The target was a DUF2513 domain-containing protein from Flavobacteriales. Its binding site lay across several helices and the neighbouring strands, and the binder was a nanobody (VHH).

Target sequence: MENLNKKWDALIKKLEKQFDDEMTLKGILYLIGIQELNFESYRFSREEKLDVLHVATCKVLCSFGYYKFDSIDEDGWPHFTELKAVKNLTENQQGLLMQEAILKYLA

Starting nanobody: EVQLLESGGGLVQPGGSLRLSCAASGFTFRDSLMSWVRQAPGKGPEWVSGIFGRTGAKYYARSVEGRFTISRDNSKNTLYLQMNSLRAEDTAVYYCAKTSGWLFPNSLSAIEHRGQGTLVTVSS

Predicted structure:
Amino acid sequence: MENLNKKWDALIKKLEKQFDDEMTLKGILYLIGIQELNFESYRFSREEKLDVLHVATCKVLCSFGYYKFDSIDEDGWPHFTELKAVKNLTENQQGLLMQEAILKYLA
Amino acid sequence: EVQLLESGGGLVQPGGSLRLSCAASGFTFRDSLMSWVRQAPGKGPEWVSGIFGRTGAKYYARSVEGRFTISRDNSKNTLYLQMNSLRAEDTAVYYCAKTSGWLFPNSLSAIEHRGQGTLVTVSS
């Protein structure tokens, strides 16, 4: 818990320096998502950004056994199979899991 | 103006099936994260299922998993809920919803719009 908080705070400070802007969990996941999609253009509607965030969420959770990559569809969107239910965790537990997953992904 | 119109509710025996539909207009349906929420008489709202716009990823409450199937037809701007093996505890008003709850798909606080609902009654 304390070690996770220190690692997370350090990551945030590093990214805020790099991008000269405020960095949030959502912002980090968005950056991961656009990298994983590898589209030629990043012009997403407000609603499509939710799918970008979802792709990132699935991707970082793969190494924790929650998702498995399946395929890429005709429009270039990746699809994942849920292996374990994240919804069985409390919101606090889900937040901590996401921090751990992001730290591992970016390590 | 966002409009969501549910239909397909009715009276059904335990073990029966129903298919709910939701006609959507006033927004880009194909991009949108959509969900079904239900409210049993005298109880608080309960998230039932959700489906992402572009990826089409589907999620279900534990209480309905294996029995209900969410789907969408983007050419008709229509959201569906196929309900099989219905039980008395499935009796509720079912609402179609447009939501922004990408991290916690089961979050009720992320509902942006919902329809008037359609009543499903499961009774012998």
């Amino acid at each position: 818990m304390e070690n996770l908080n220190k690692k997370w705070d350090a990551l945030i400070k590093k990214l805020e320096k790099q991008f000269d802007d405020e960095m949030t969990l959502k912002g980090i996941l968005y950056l991961i998502g656009i990298q994983e999609l590898n589209f030629e253009s990043y012009r997403f509607s407000r609603e499509e950004k939710l799918d970008v965030l979802h792709v990132a969420t699935c991707k970082v959770l793969c190494s924790f056994g929650y998702y498995k990559f399946d395929s890429i569809d005709e429009d270039g969107w990746p699809h994942f199979t849920e292996l374990k239910a994240v919804k069985n965790l409390t919101e606090n537990q889900q937040g901590l899991l996401m921090q751990e997953a992001i730290l591992k992904y970016l390590a | 103006e966002v409009q969501l119109l549910e239909s397909g509710g009715g009276l059904v025996q335990p073990g029966g099936s129903l298919r709910l539909s939701c006609a959507a207009s006033g927004f880009t349906f194909r991009d949108s994260l959509m969900s079904w929420v239900r409210q049993a008489p005298g109880k608080g709202p309960e998230w039932v299922s959700g489906i992402f716009g572009r990826t089409g990823a589907k999620y279900y409450a534990r209480s309905v998993e294996g029995r209900f199937t969410i789907s969408r037809d983007n050419s008709k701007n229509t959201l569906y809920l196929q309900m099989n093996s219905l039980r008395a505890e499935d009796t509720a008003v079912y609402y179609c919803a447009k939501t922004s709850g990408w991290l916690f798909p089961n979050s009720l606080s992320a509902i942006e719009h919902r329809g008037q609902g359609t009543l499903v009654t499961v009774s012998s």

All structures and binding outcomes described here were computed, not measured. Residues are numbered sequentially along each chain, without an antibody scheme. Each mutant was made from and compared with the current lead, initially the starting nanobody, and was kept only where stated.

The first substitution, D31→R in CDR1, replaced an aspartate that hydrogen-bonded to target S45 and lay against the like-charged target E48. It was predicted to be deleterious. The arginine formed a salt bridge with target E48, but binder R54 lost its own, suggesting that the two arginines competed for one carboxylate.

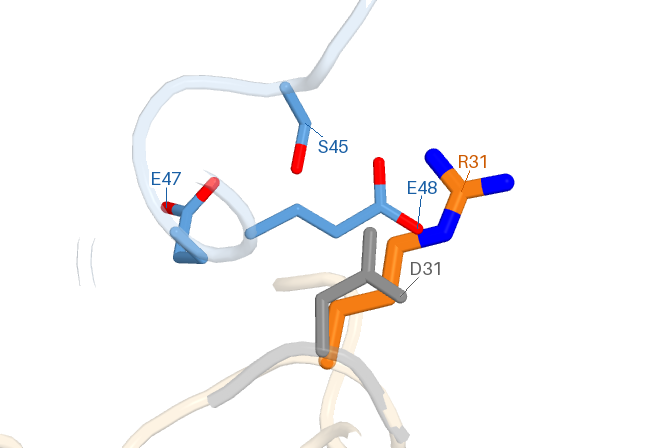
D31→R beside target S45, E47 and E48, with the old side chain gray, the new one orange and target residues blue. The close-ups each come from a single predicted structure, whose polar contacts are dashed; the discussion ignores those that don't recur across predictions.

In CDR3, N106→D altered a residue that only grazed target K87. This was predicted to be beneficial, and the mutant became the current lead. The aspartate made no stable contact, although binder W102 gained packing against target L25. The effect may have been indirect, through the positioning of the loop.

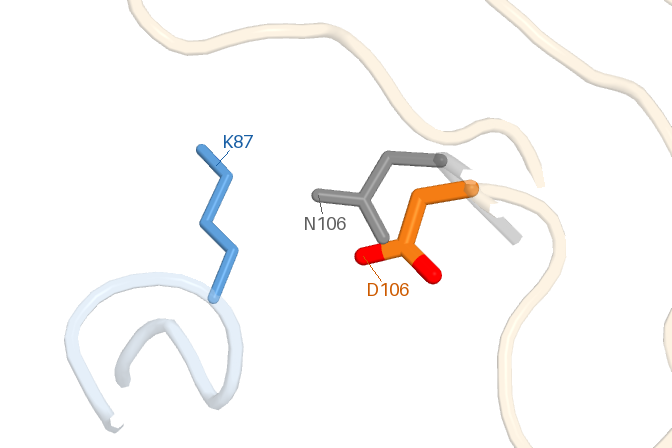
N106→D near target K87.

R54→H in CDR2 was combined with W102→I in CDR3. The arginine had formed salt bridges with target E48 and D75, while the tryptophan lay against target L25, K26, L29 and L53. The pair was predicted to be deleterious. Histidine hydrogen-bonded to target E48 and W77 without either salt bridge, and isoleucine merely brushed target K26. Lost charge pairing, lost hydrophobic burial or both could have been responsible.

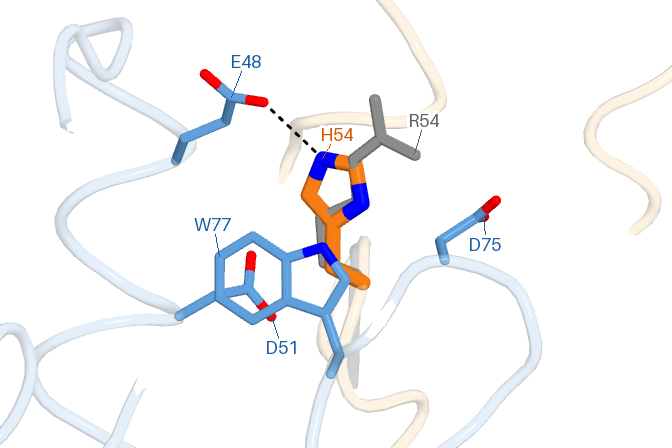
R54→H with target E48, D51, D75 and W77.

G56→R in CDR2 and P105→F in CDR3 changed two residues without lasting target contacts. Together they were predicted to be beneficial and were carried forward. Neither new side chain engaged the target steadily, though binder T55 gained a hydrogen bond to target H54. The contacts did not reveal which substitution helped.

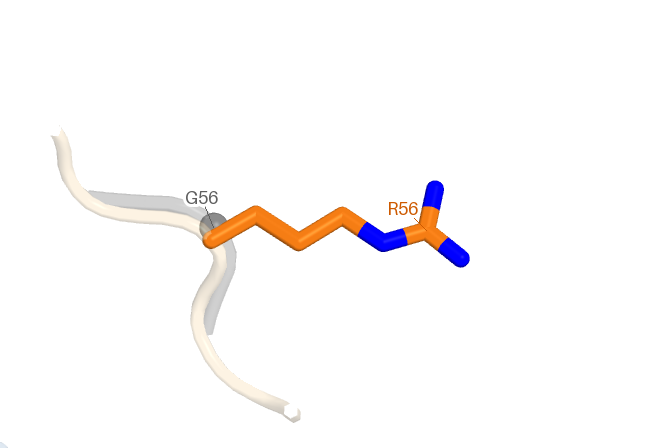
G56→R, with no target residue near enough to be drawn.

The next mutant carried D31→I and F104→P. The aspartate had contacted target S45 and E48, and the CDR3 phenylalanine had nestled among target T57, L61, V86, Q94 and M98. The predicted effect was neutral. Isoleucine packed against target E47 and E48, while proline only skimmed target T57 and V86. Relief of charge repulsion may have offset lost packing, or neither change mattered much.

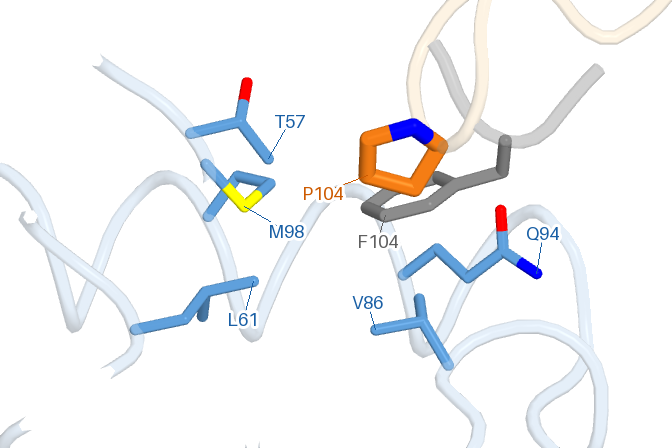
F104→P with target T57, L61, V86, Q94 and M98.

Within CDR3, G101→H added a side chain where there had been no stable contact, and F104→Y added a hydroxyl to the ring lying among target T57, V86, M98 and their neighbours. Predicted to be beneficial, this mutant became the current lead. Histidine lightly touched target L50, while tyrosine packed against target E91 and Q94 and hydrogen-bonded to the former's backbone. Elsewhere, binder W47 met target K87, binder Y59 met target E82, and binder W102 hydrogen-bonded to target T57, although some CDR2 contacts were lost. The gain may therefore have reflected a resettling of the whole interface.

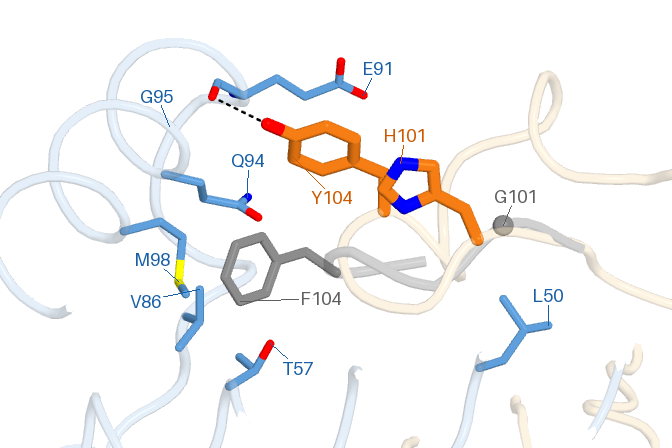
F104→Y and G101→H with target residues including L50, E91, Q94 and M98.

A57→P replaced a CDR2 alanine in marginal contact with target H54. The substitution was predicted to be strongly deleterious. Proline packed against that histidine, so the contacts offered no explanation. Its constrained backbone and missing amide hydrogen may have suited the loop poorly.

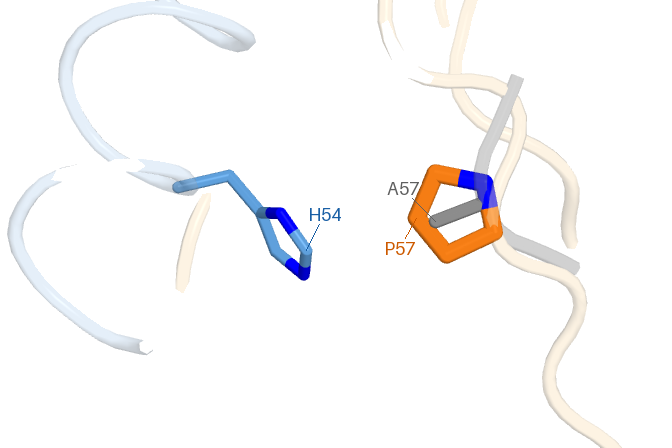
A57→P beside target H54.

The same alanine was changed by A57→Y, alongside R54→F, which removed an arginine paired with target E48 and resting on target D51 and W77. This combination was predicted to be highly deleterious. No reliable binding geometry emerged. Loss of charge and crowding by the tyrosine were both plausible causes.

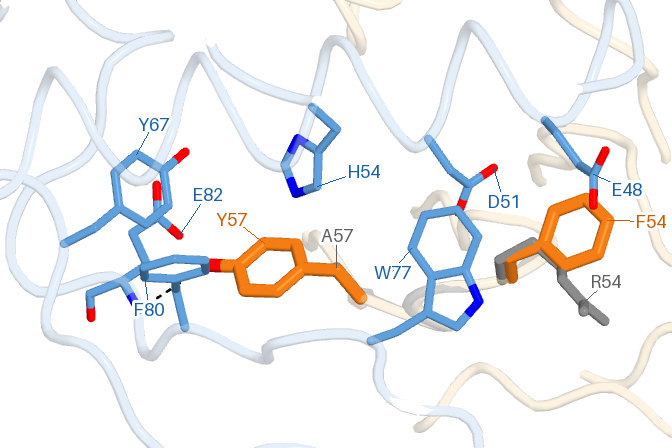
R54→F and A57→Y with target residues including E48, D51, H54 and W77.

S32→F enlarged a CDR1 residue that grazed target E47, while R54→S shortened the side chain bridging to target E48. The prediction was strongly deleterious, and the nanobody could not be placed with confidence. Serine presumably lacked the arginine's reach and charge, though the added bulk in CDR1 could also have interfered.

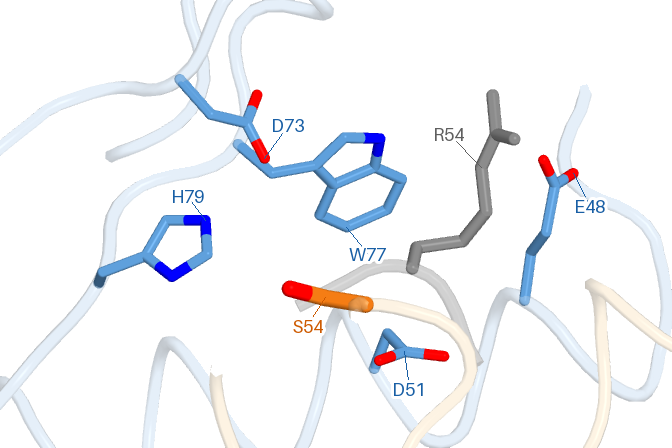
R54→S laid onto the earlier design's pose, with target E48, D51, D73, W77 and H79.

H101→L exchanged the CDR3 histidine at the edge of target L50 for an aliphatic residue. It was predicted to be strongly deleterious. Leucine found no stable partner, and packing was lost between binder W47 and target K87, binder Y59 and target E82, and binder W102 and target L50. The first two had appeared when histidine replaced glycine, suggesting that it helped set the binding geometry despite touching so little.

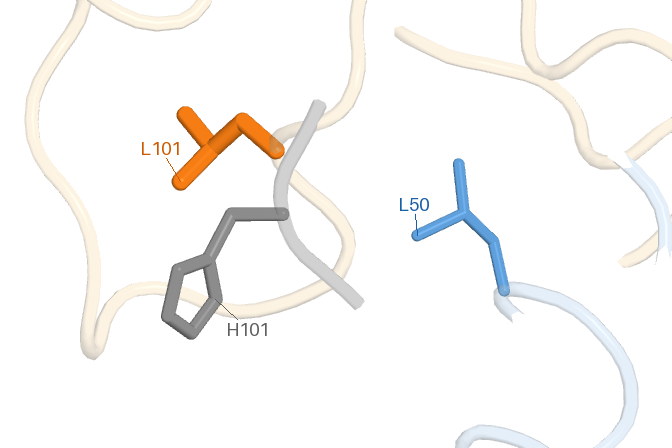
H101→L near target L50.

D31→N removed the charge beside target S45 and E48, and T55→F replaced a CDR2 threonine that hydrogen-bonded to target D51 and H79 and packed against target W77. The mutant was predicted to be severely deleterious, with no dependable model of the complex. A phenyl ring may not have fitted the threonine's small polar niche, but the substitutions were not tested separately.

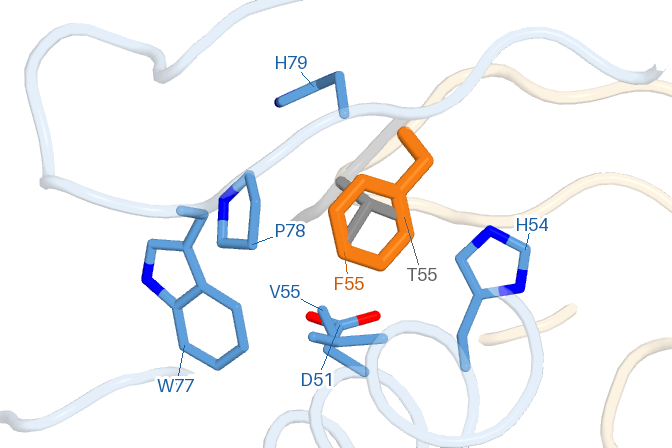
T55→F with target residues including D51, W77 and H79.

Two reversions followed, R56→G and Y104→F. In the current lead, the arginine had come to form a salt bridge with target D73, and the tyrosine hydrogen-bonded to the backbone of target E91. Their joint effect was predicted to be neutral. Both polar interactions disappeared, while phenylalanine retained the packing against target E91 and Q94, so neither interaction appeared essential.

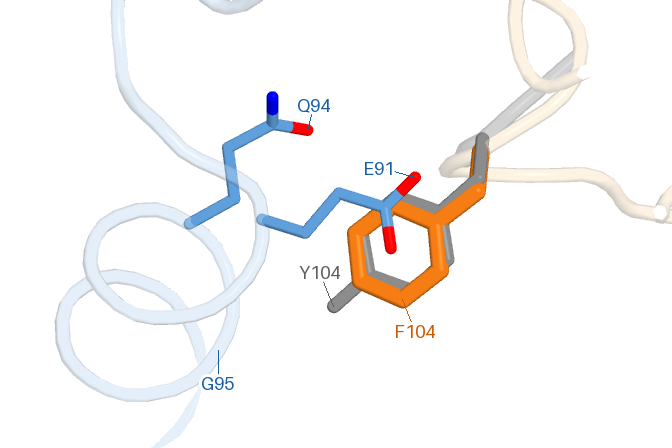
Y104→F with target E91, Q94 and G95.

R56→G was then paired with E112→Y in CDR3, altering the salt-bridge partners of target D73 and R46, respectively. This mutant was predicted to be strongly deleterious. Neither new residue held a target contact, and binder W47, Y59 and W102 lost packing. Because the glycine had been tolerated in the preceding mutant, loss of the glutamate was the likelier cause.

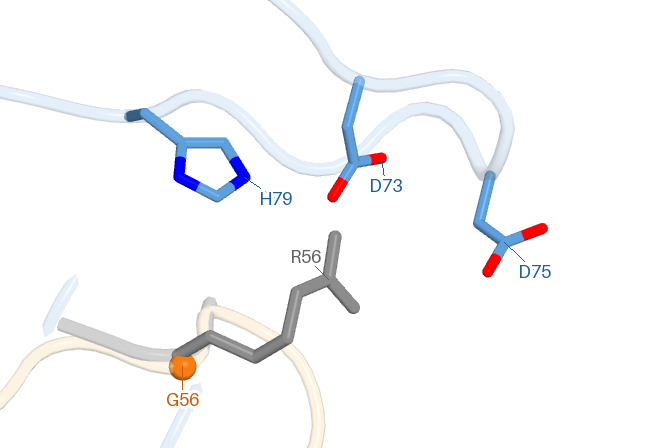
R56→G with target D73, D75 and H79.

F52→Y modified a CDR2 ring lying against target D51 and H54, and E112→D shortened the partner of target R46. The result was predicted to be highly deleterious. Aspartate kept the salt bridge and tyrosine added contact with target L50, but binder W47 and Y59 lost packing and binder Y104 lost its hydrogen bond. Either the extra hydroxyl or the shorter acid may have shifted the nanobody.

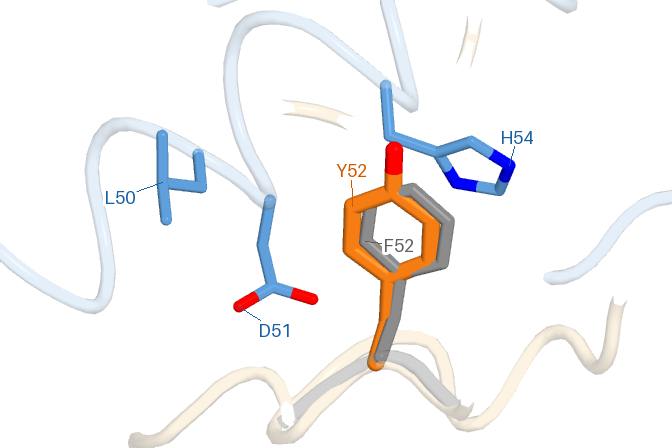
F52→Y with target L50, D51 and H54.

R54→N and the CDR3 substitution K98→H replaced the basic residues paired with target E48 and E47, respectively; the lysine also lay near the like-charged target R46. They were predicted to be strongly deleterious, and no bound arrangement was well defined. The adjacent target glutamates probably favored positive partners, although the two losses could not be separated.

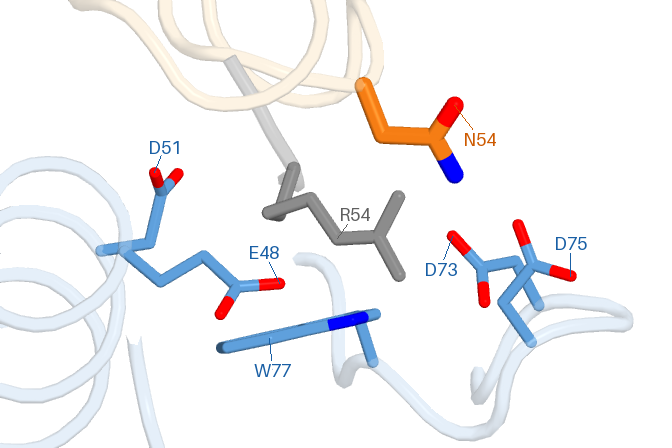
R54→N laid onto the earlier design's pose, with target E48, D51, D73, D75 and W77.

L33→I reshaped a CDR1 side chain touching target L50, while T55→V replaced the hydroxyl bonded to target D51 with a methyl group. The pair was predicted to be deleterious. Both residues kept their packing, but valine lost the hydrogen bonds to target D51, and binder F52 lost contact with that aspartate. The missing hydroxyl seemed the more likely cause.

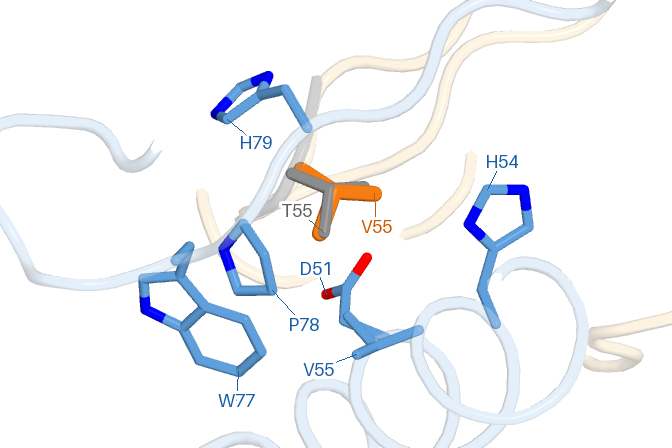
T55→V with target residues including D51, W77 and H79.

R54→Y replaced the partner of target E48, and Y59→G removed a CDR2 tyrosine that hydrogen-bonded to target H54 and Y67 and rested on target E82. This was predicted to be severely deleterious. The complex was too uncertain to assign contacts, plausibly because two CDR2 anchors had changed at once.

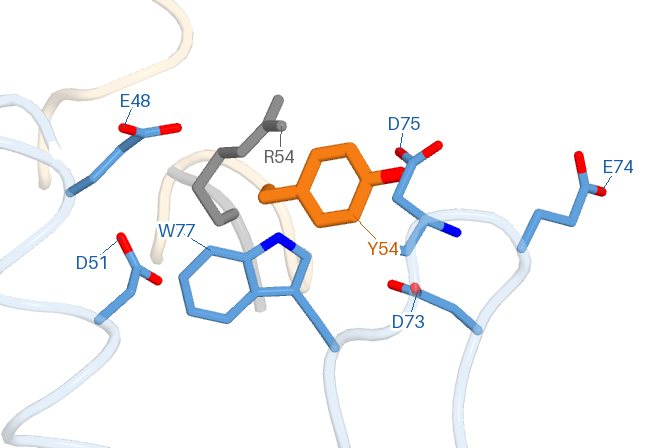
R54→Y laid onto the earlier design's pose, with target residues including E48, D51, D75 and W77.

R54→Y, at the salt bridge to target E48, was also combined with S100→I, at a CDR3 serine just within reach of target L50. The outcome was again predicted to be strongly deleterious, without a trustworthy bound structure. Isoleucine may have disturbed CDR3, but every mutant lacking binder R54 had fared worse, albeit always with a second substitution.

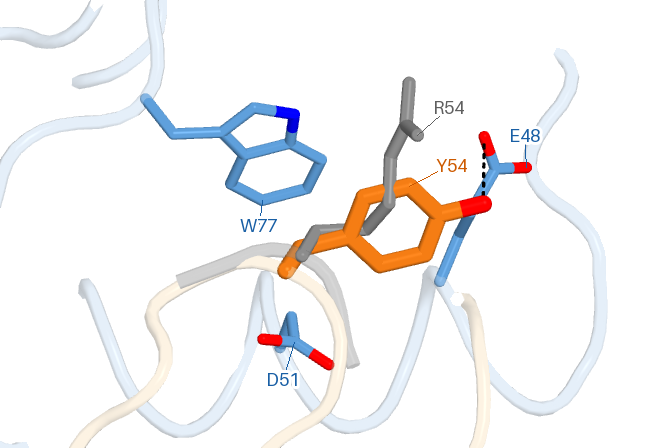
R54→Y with target E48, D51 and W77.

The best design overall carried G56→R, G101→H, F104→Y, P105→F and N106→D. Together these were predicted to be strongly beneficial relative to the start, and the interface was modelled with confidence.

Final nanobody: EVQLLESGGGLVQPGGSLRLSCAASGFTFRDSLMSWVRQAPGKGPEWVSGIFGRTRAKYYARSVEGRFTISRDNSKNTLYLQMNSLRAEDTAVYYCAKTSHWLYFDSLSAIEHRGQGTLVTVSS

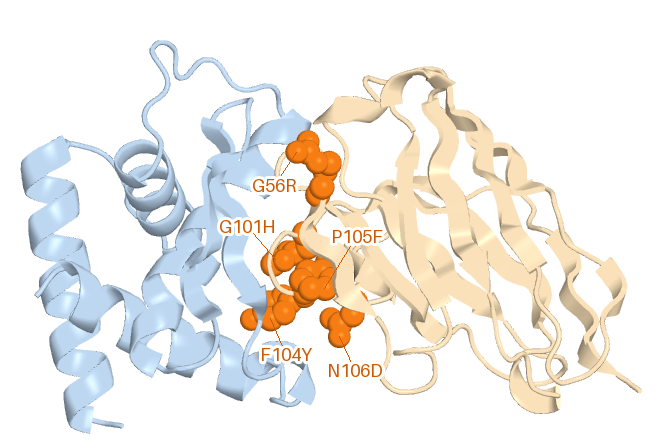
The whole final complex, with the target pale blue, the binder pale orange and side chains that differ from the start as orange spheres.

Overall, the predictions favored a binder that matched the target's run of charges: glutamate at binder position 112 for target R46, lysine at 98 for target E47, and arginine at 54 for target E48. Around target D51 and H54, they favored retaining binder F52, the small hydroxyl-bearing T55 and the hydrogen-bonding ring of Y59. Hydrophobic contact came from binder L33, L103 and the large W102, which covered a leucine-rich target patch. Binder position 104 accepted either tyrosine or phenylalanine in the final background, whereas position 101 clearly favored histidine over leucine.

The predictions disfavored arginine at binder position 31 and proline at 57. On the weaker evidence of paired substitutions, they also argued against replacing binder R54, T55 or E112, even conservatively, or shrinking binder W102. The predicted gains came from leaving those contacts in place and varying nearby loop positions, mostly in CDR3, several of which scarcely touched the target.